Mutations in a minibinder designed against a winged helix-turn-helix regulator

The target is a winged helix-turn-helix transcriptional regulator from Bacteroidota, possibly one domain of a larger protein. Its site combines a largely polar stretch early in the chain with nonpolar and charged helical residues near the C-terminus.

Target sequence: MTNNNFRSTCAIAVSVDLFGDKWSLLILRDMLLHRKSTFKEFSNSKEKIASNILTNRLVYLEEAGFISKFNPKGTKKSATFIATRKGICVLPLLVELYLFSIESLSEAILNESQMAIKAEIFQDREAFINSRREKYIEFLNVFQSPVVENLKTKKTVKA

Starting 85-residue minibinder: SDEEEELLRLIERLERLLKRVQAAAEEGEEDEEDEEELEELLMEAFDLYSKVQSKDGDMSDATFDKAVSIIRKVIDYFEREEEQQ

The predicted pose of the binder on its target:
Amino acid sequence: MTNNNFRSTCAIAVSVDLFGDKWSLLILRDMLLHRKSTFKEFSNSKEKIASNILTNRLVYLEEAGFISKFNPKGTKKSATFIATRKGICVLPLLVELYLFSIESLSEAILNESQMAIKAEIFQDREAFINSRREKYIEFLNVFQSPVVENLKTKKTVKA
Amino acid sequence: SDEEEELLRLIERLERLLKRVQAAAEEGEEDEEDEEELEELLMEAFDLYSKVQSKDGDMSDATFDKAVSIIRKVIDYFEREEEQQ
């Protein structure tokens, strides 16, 4: 089925259109590589995303199928956002963006953490991607488990 | 960060309490107050995790790995308890 929402059938152009802008990629970075999941967590990014932009991008990412929103009834807690399978598939792209950027930087200006990440990726890029994918999936299983959701509901009712 | 150190200390408390609760359960001496404390401490861990994640700066991979590992064990304990009922 052809999707009339795209400007062309070029796969690169389609991918660019699907992301919409830089904020979509930075939100996905924070989700997949830093395990952030709430509006408040995203709003404190180093890039200082404005809250109206963050709101619009989270709506867009959900409509585009990259993330899902969960806001359980009967609680006052903020909604949580999780990456879908489509969203998790962006992780290899984020690594390629990182590699592109660090190819132009002198190692003399990278800190120890950046040097360690660079070394890990250069040693085995697929292993790095797989490790970070599994870490995110484990985060989802742990933080979205039925046990945890039952405890959140129980605490809210008693409060 | 100070909040990250606080999270690690809370995760260590959570691990110690879990071990005590598991040992008591193996001996058939389950203590409902200890299990309630385990539940409360787990929810405190989630709240503090979110606080760390809401600060400028990233949680270290070591802190994340430790927190997830221990929280997983607590969840597994409660899941197995449900199967026995």

All structures, and all gains, losses and ties in binding, are computed estimates rather than measurements. Each candidate is made from and compared with the template, the best design so far.

Candidate 1 carries D47W, Q53E and D56W. Binder Asp47 pairs with target Lys155, Gln53 hydrogen-bonds to the backbone of target His34 and Arg35, and Asp56 only grazes the surface. Predicted binding is much weaker, and no reliable binding geometry emerges. Lost polar contacts or the bulky tryptophans may be responsible.

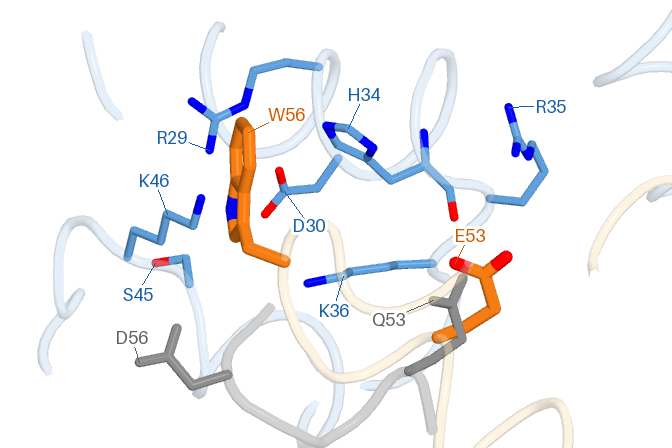
Q53E and D56W, overlaid on the template's pose near target His34, Arg35 and Lys46, with old side chains gray, new ones orange and target residues blue. Only one of the repeated predictions is pictured each time, with dashes for its possible hydrogen bonds; the discussion ignores those that don't recur across predictions.

Candidate 2 combines D47Y, D56N and D65E, altering the peripheral Asp56 and the aspartates paired with target Lys155 and Lys135. It is predicted to bind much worse. The binder sits differently, with Tyr47 against target Phe39, Leu58 and Phe81, suggesting that the mutations undermine the original arrangement.

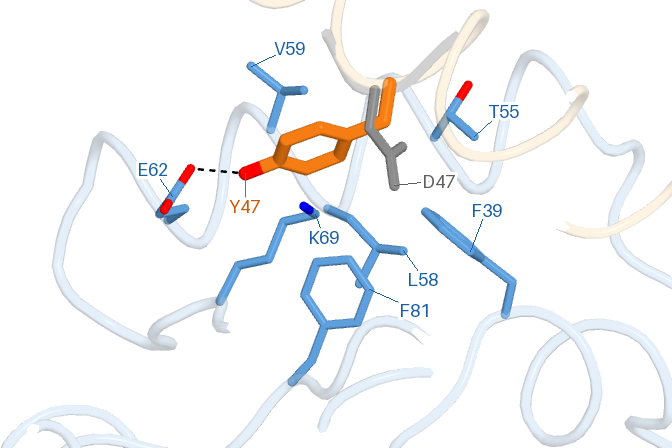
D47Y near target Phe39, Leu58, Glu62 and Phe81, with the template overlaid on the candidate's pose.

Candidate 3 introduces K55S, D61E and F64M. Binder Lys55 has no lasting contact, Asp61 pairs with target Arg35 and Arg132, and Phe64 rests against target Arg35, Lys135 and Phe139. The set is computed to be favorable and becomes the template. Glu61 now bridges target Arg132 and Lys135, Met64 lies against target His34 and Arg35, and Ser55 brushes target Asn44. Binder Asp65 also gains a salt bridge to target Arg35. A longer acid and a flexible methionine may fit this basic patch better, although no mutation can be credited alone.

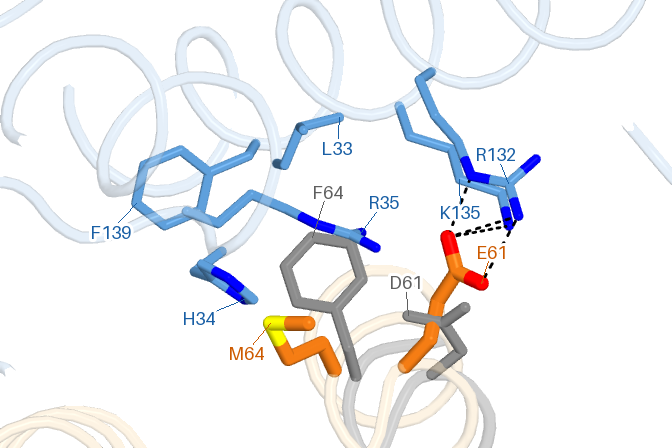
D61E and F64M with target His34, Arg35, Arg132 and Lys135.

Candidate 4 makes F46L, S54Y and E61D. Binder Phe46 contacts target Phe143 and Val148, Ser54 meets target Lys40 and Asn44, and Glu61 spans target Arg132 and Lys135. Predicted binding is weaker. Leu46 keeps the same partners and Tyr54 adds target Glu41, but Asp61 loses Lys135, which suggests that the acid's reach matters.

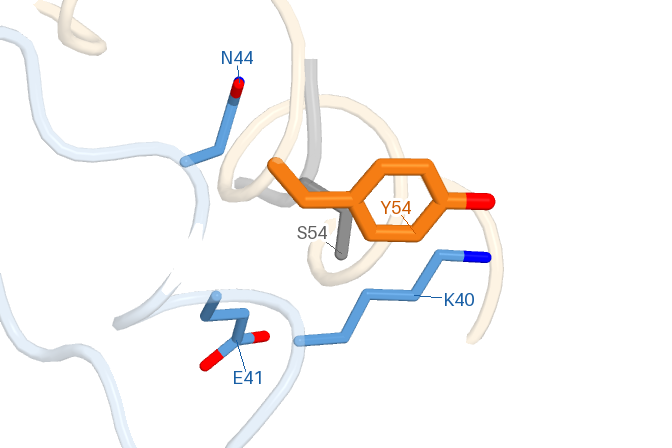
S54Y with target Lys40, Glu41 and Asn44.

Candidate 5 joins F46L to S50N and E79L, at positions touching target Phe143, Glu41 and Val147, respectively. It is predicted to bind worse. Both leucines retain their predecessors' contacts, while Asn50 loses the hydrogen bond to Glu41. F46L recurs from candidate 4, so leucine may fit poorly here, but it is not tested alone.

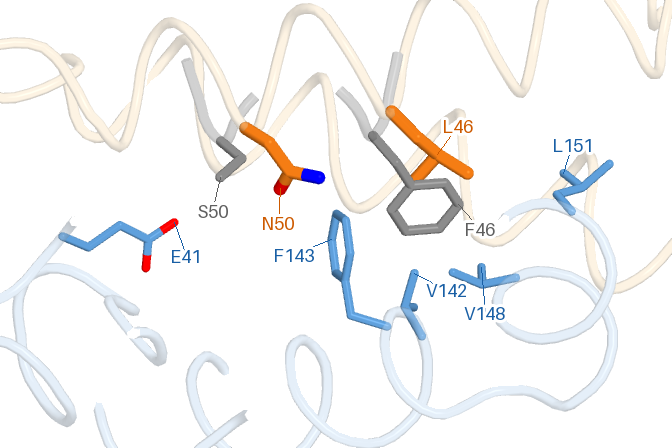
F46L and S50N with target Glu41, Phe143 and Val148.

Candidate 6 carries S50H, Q53K and D58L. Binder Ser50 hydrogen-bonds to target Glu41, Gln53 engages the backbone of target His34 and Arg35, and Asp58 makes only glancing contact. The combination is computed to be strongly unfavorable. Lys53 gains a salt bridge to Glu41 but loses His34, and binder Tyr49 releases target Arg35 and Phe139. The larger side chains probably disturb the surrounding fit.

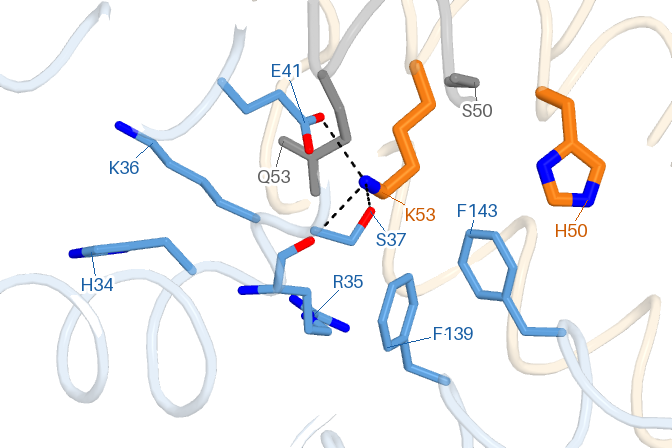
Q53K and S50H with target Arg35, Ser37, Glu41 and Phe143.

Candidate 7 introduces M43I, Y49E and R72E. Binder Met43 touches target Leu151 and Lys152, Tyr49 lies against target Phe139 and Phe143, and Arg72 pairs with target Glu138. Predicted binding is weaker. Ile43 keeps its neighbors, but Glu49 disengages and Glu72 loses the salt bridge. Acids seem ill suited both to the aromatic patch and to facing Glu138.

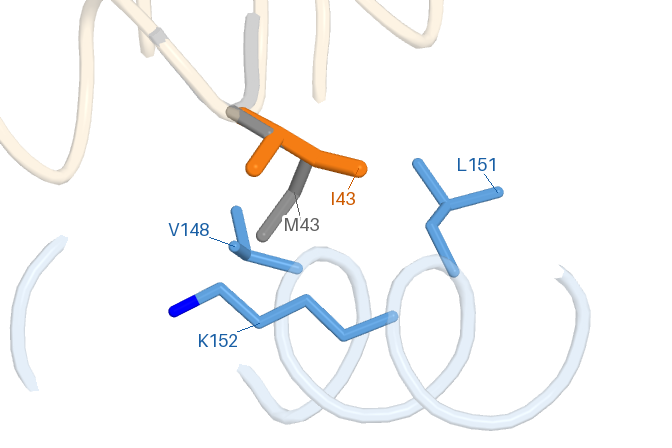
M43I near target Val148, Leu151 and Lys152, with the template overlaid on the candidate's pose.

Candidate 8 combines E36Y, D65G and V68M. Binder Glu36 lies outside the interface, Asp65 pairs with target Arg35 and Lys135, and Val68 sits against target Glu138, Phe139 and Val142. The candidate is predicted to bind much worse and cannot be placed with confidence. Glycine removes the charged group and may also loosen the helix.

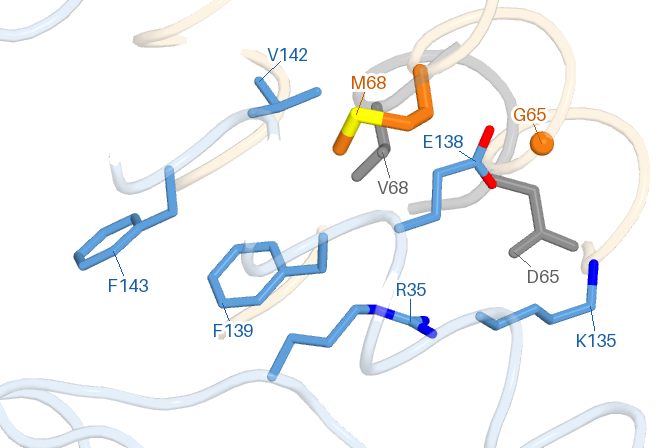
V68M and D65G with target Arg35, Lys135, Phe139 and Val142.

Candidate 9 makes L17M, away from the interface, and S54D, where serine contacts target Lys40 and Asn44. Predicted binding is much weaker. Asp54 forms a salt bridge with Lys40 but also lies close to target Glu41, so repulsion between the acids may outweigh the new pairing.

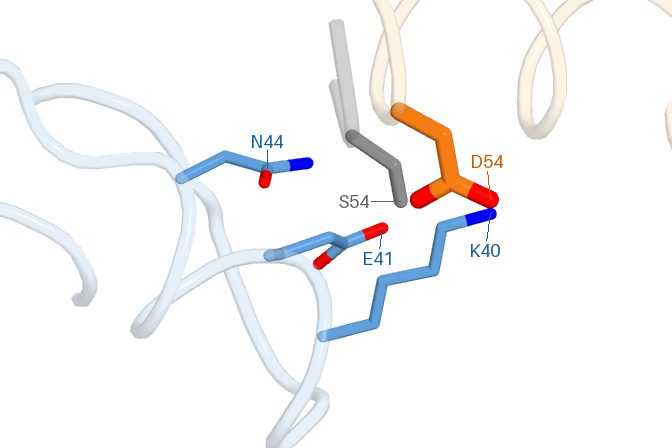
S54D with target Lys40, Glu41 and Asn44.

In candidate 10, Y49N and R72M replace the ring on target Phe139 and Phe143 and the arginine paired with target Glu138. The pair is computed to be strongly unfavorable. Asn49 holds no stable contact, Met72 touches the target without a salt bridge, and binder Phe46 loses Phe143. As in candidate 7, losing both ring and charge is the likely cause.

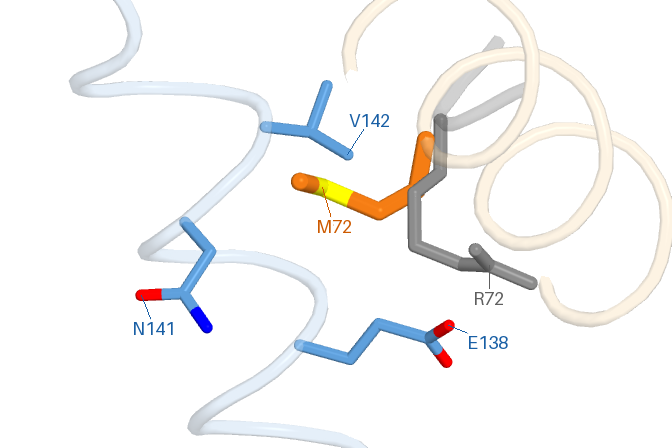
R72M with target Glu138, Asn141 and Val142.

Candidate 11 carries E36R, outside the interface, and Y49H, where tyrosine contacts both target phenylalanines and hydrogen-bonds to the backbone of target Arg35. Predicted binding is essentially unchanged, and the template is kept. His49 retains only Phe143, and the bond from binder Ser50 to target Glu41 also disappears. A ring against Phe143 may therefore matter more than either hydrogen bond.

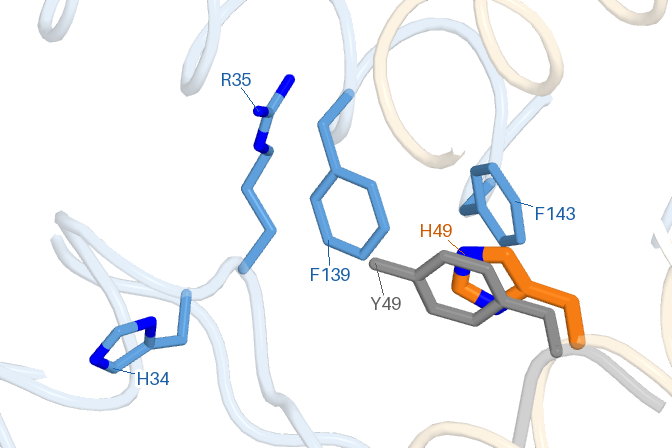
Y49H with target His34, Arg35, Phe139 and Phe143.

Candidate 12 introduces F46Y and F78Q. Binder Phe46 rests on target Phe143 and Val148, while Phe78 skims target Val147. Predicted binding is much weaker, with no dependable placement. Polar groups may be costly along this nonpolar surface, or may unsettle the binder's own fold.

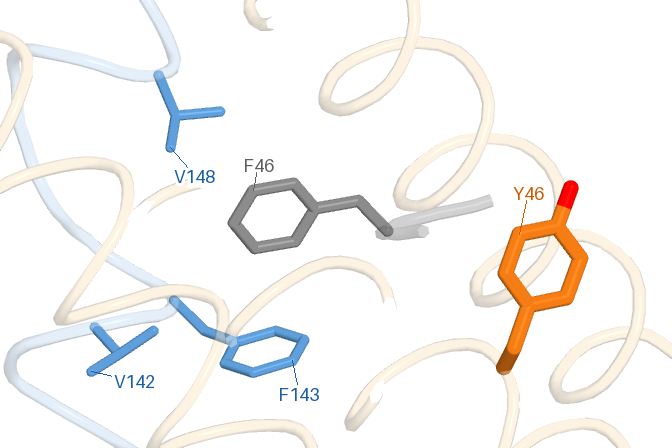
F46Y near target Val142, Phe143 and Val148, overlaid on the template's pose.

Candidate 13 pairs I11L, away from the target, with F46I, again opposite target Phe143 and Val148. It is predicted to bind better and becomes the template. Ile46 keeps both partners, binder Glu61 adds a salt bridge to target Arg35, and binder Glu79 eases off target Val147. Isoleucine's shape may suit the site, but leucine had the same partners, so those contacts do not explain the gain, and I11L may contribute.

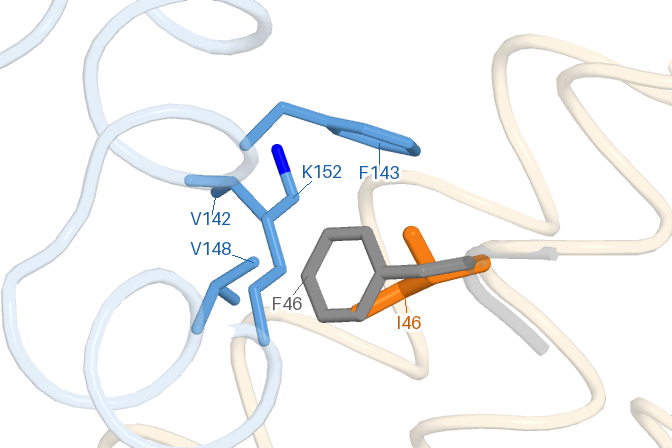
F46I with target Val142, Phe143, Val148 and Lys152.

Candidate 14 makes I46T, Y49W and E79L. Binder Ile46 and Tyr49 share target Phe143, and Glu79 lightly touches target Val147. The set is computed to be unfavorable. Trp49 keeps the aromatic contacts and Leu79 settles against Val147, but Thr46 scarcely reaches target Phe143 and Val148. The smaller, polar threonine plausibly leaves this patch poorly covered.

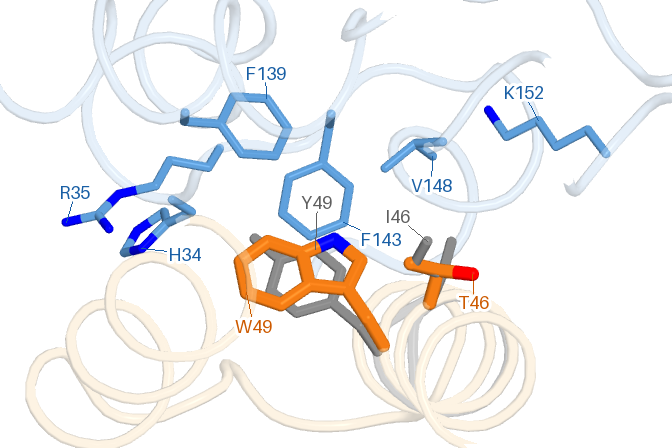
Y49W and I46T with target Arg35, Phe139, Phe143 and Val148.

Candidate 15 combines Q53H, M64D and V68L. Binder Gln53 and Met64 both engage target His34 and Arg35, while Val68 meets target Glu138, Phe139 and Val142. Predicted binding is much weaker. Asp64 pairs with Arg35, but His53 and binder Tyr49 lose their bonds to its backbone, and Leu68 makes only faint contact. The new salt bridge apparently cannot offset the looser fit.

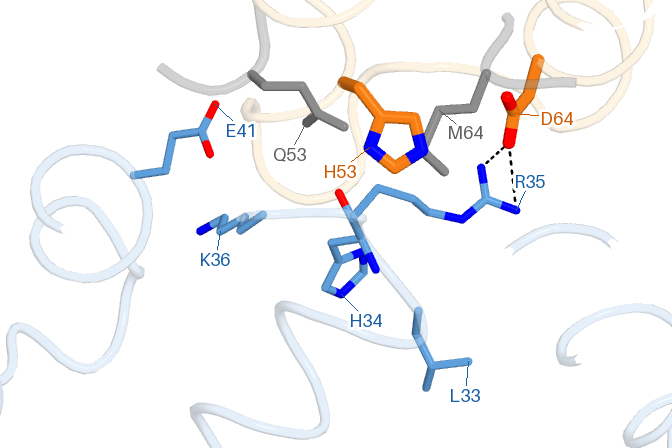
Q53H and M64D with target His34, Arg35, Lys36 and Glu41.

The best design overall is candidate 13, which carries I11L, F46I, K55S, D61E and F64M. Its interface is modelled with confidence, and it is predicted to bind much better than the starting design.

Final sequence: SDEEEELLRLLERLERLLKRVQAAAEEGEEDEEDEEELEELLMEAIDLYSKVQSSDGDMSEATMDKAVSIIRKVIDYFEREEEQQ

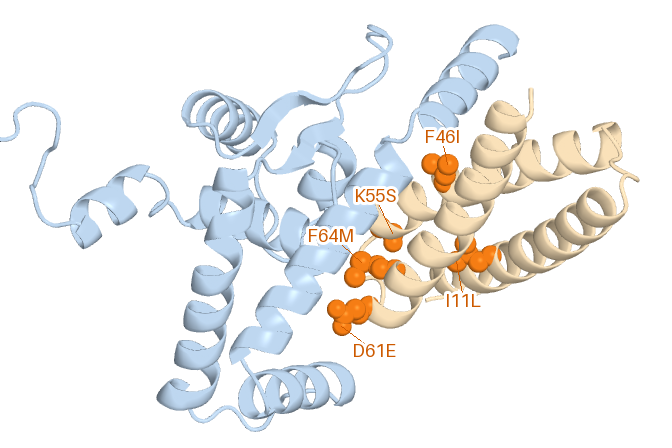
The final complex, with the target pale blue, the binder pale orange and side chains that differ from the start as orange spheres.

The predictions favor a binder whose second and third helices cover the target's nonpolar strip of Phe139, Val142, Phe143, Val147 and Val148. On the binder, this means isoleucine at 46, a ring such as tyrosine or histidine at 49, and a compact valine at 68, supported by the unmutated Ile71 and Ile75. Around target His34 and Arg35, they favor Gln53 for backbone hydrogen bonds and a flexible Met64. Binder Glu61 and Asp65 complement target Arg35, Arg132 and Lys135, while binder Asp47 and Arg72 pair with target Lys155 and Glu138, respectively.

Because the mutations come in groups, single-position conclusions are tentative. The predictions nonetheless disfavor leucine or polar residues at binder position 46, aromatics at 47, loss of the ring at 49, replacement of Gln53, an acid at 54 or 64, larger residues at 68, and loss of the complementary charge at 65 or 72.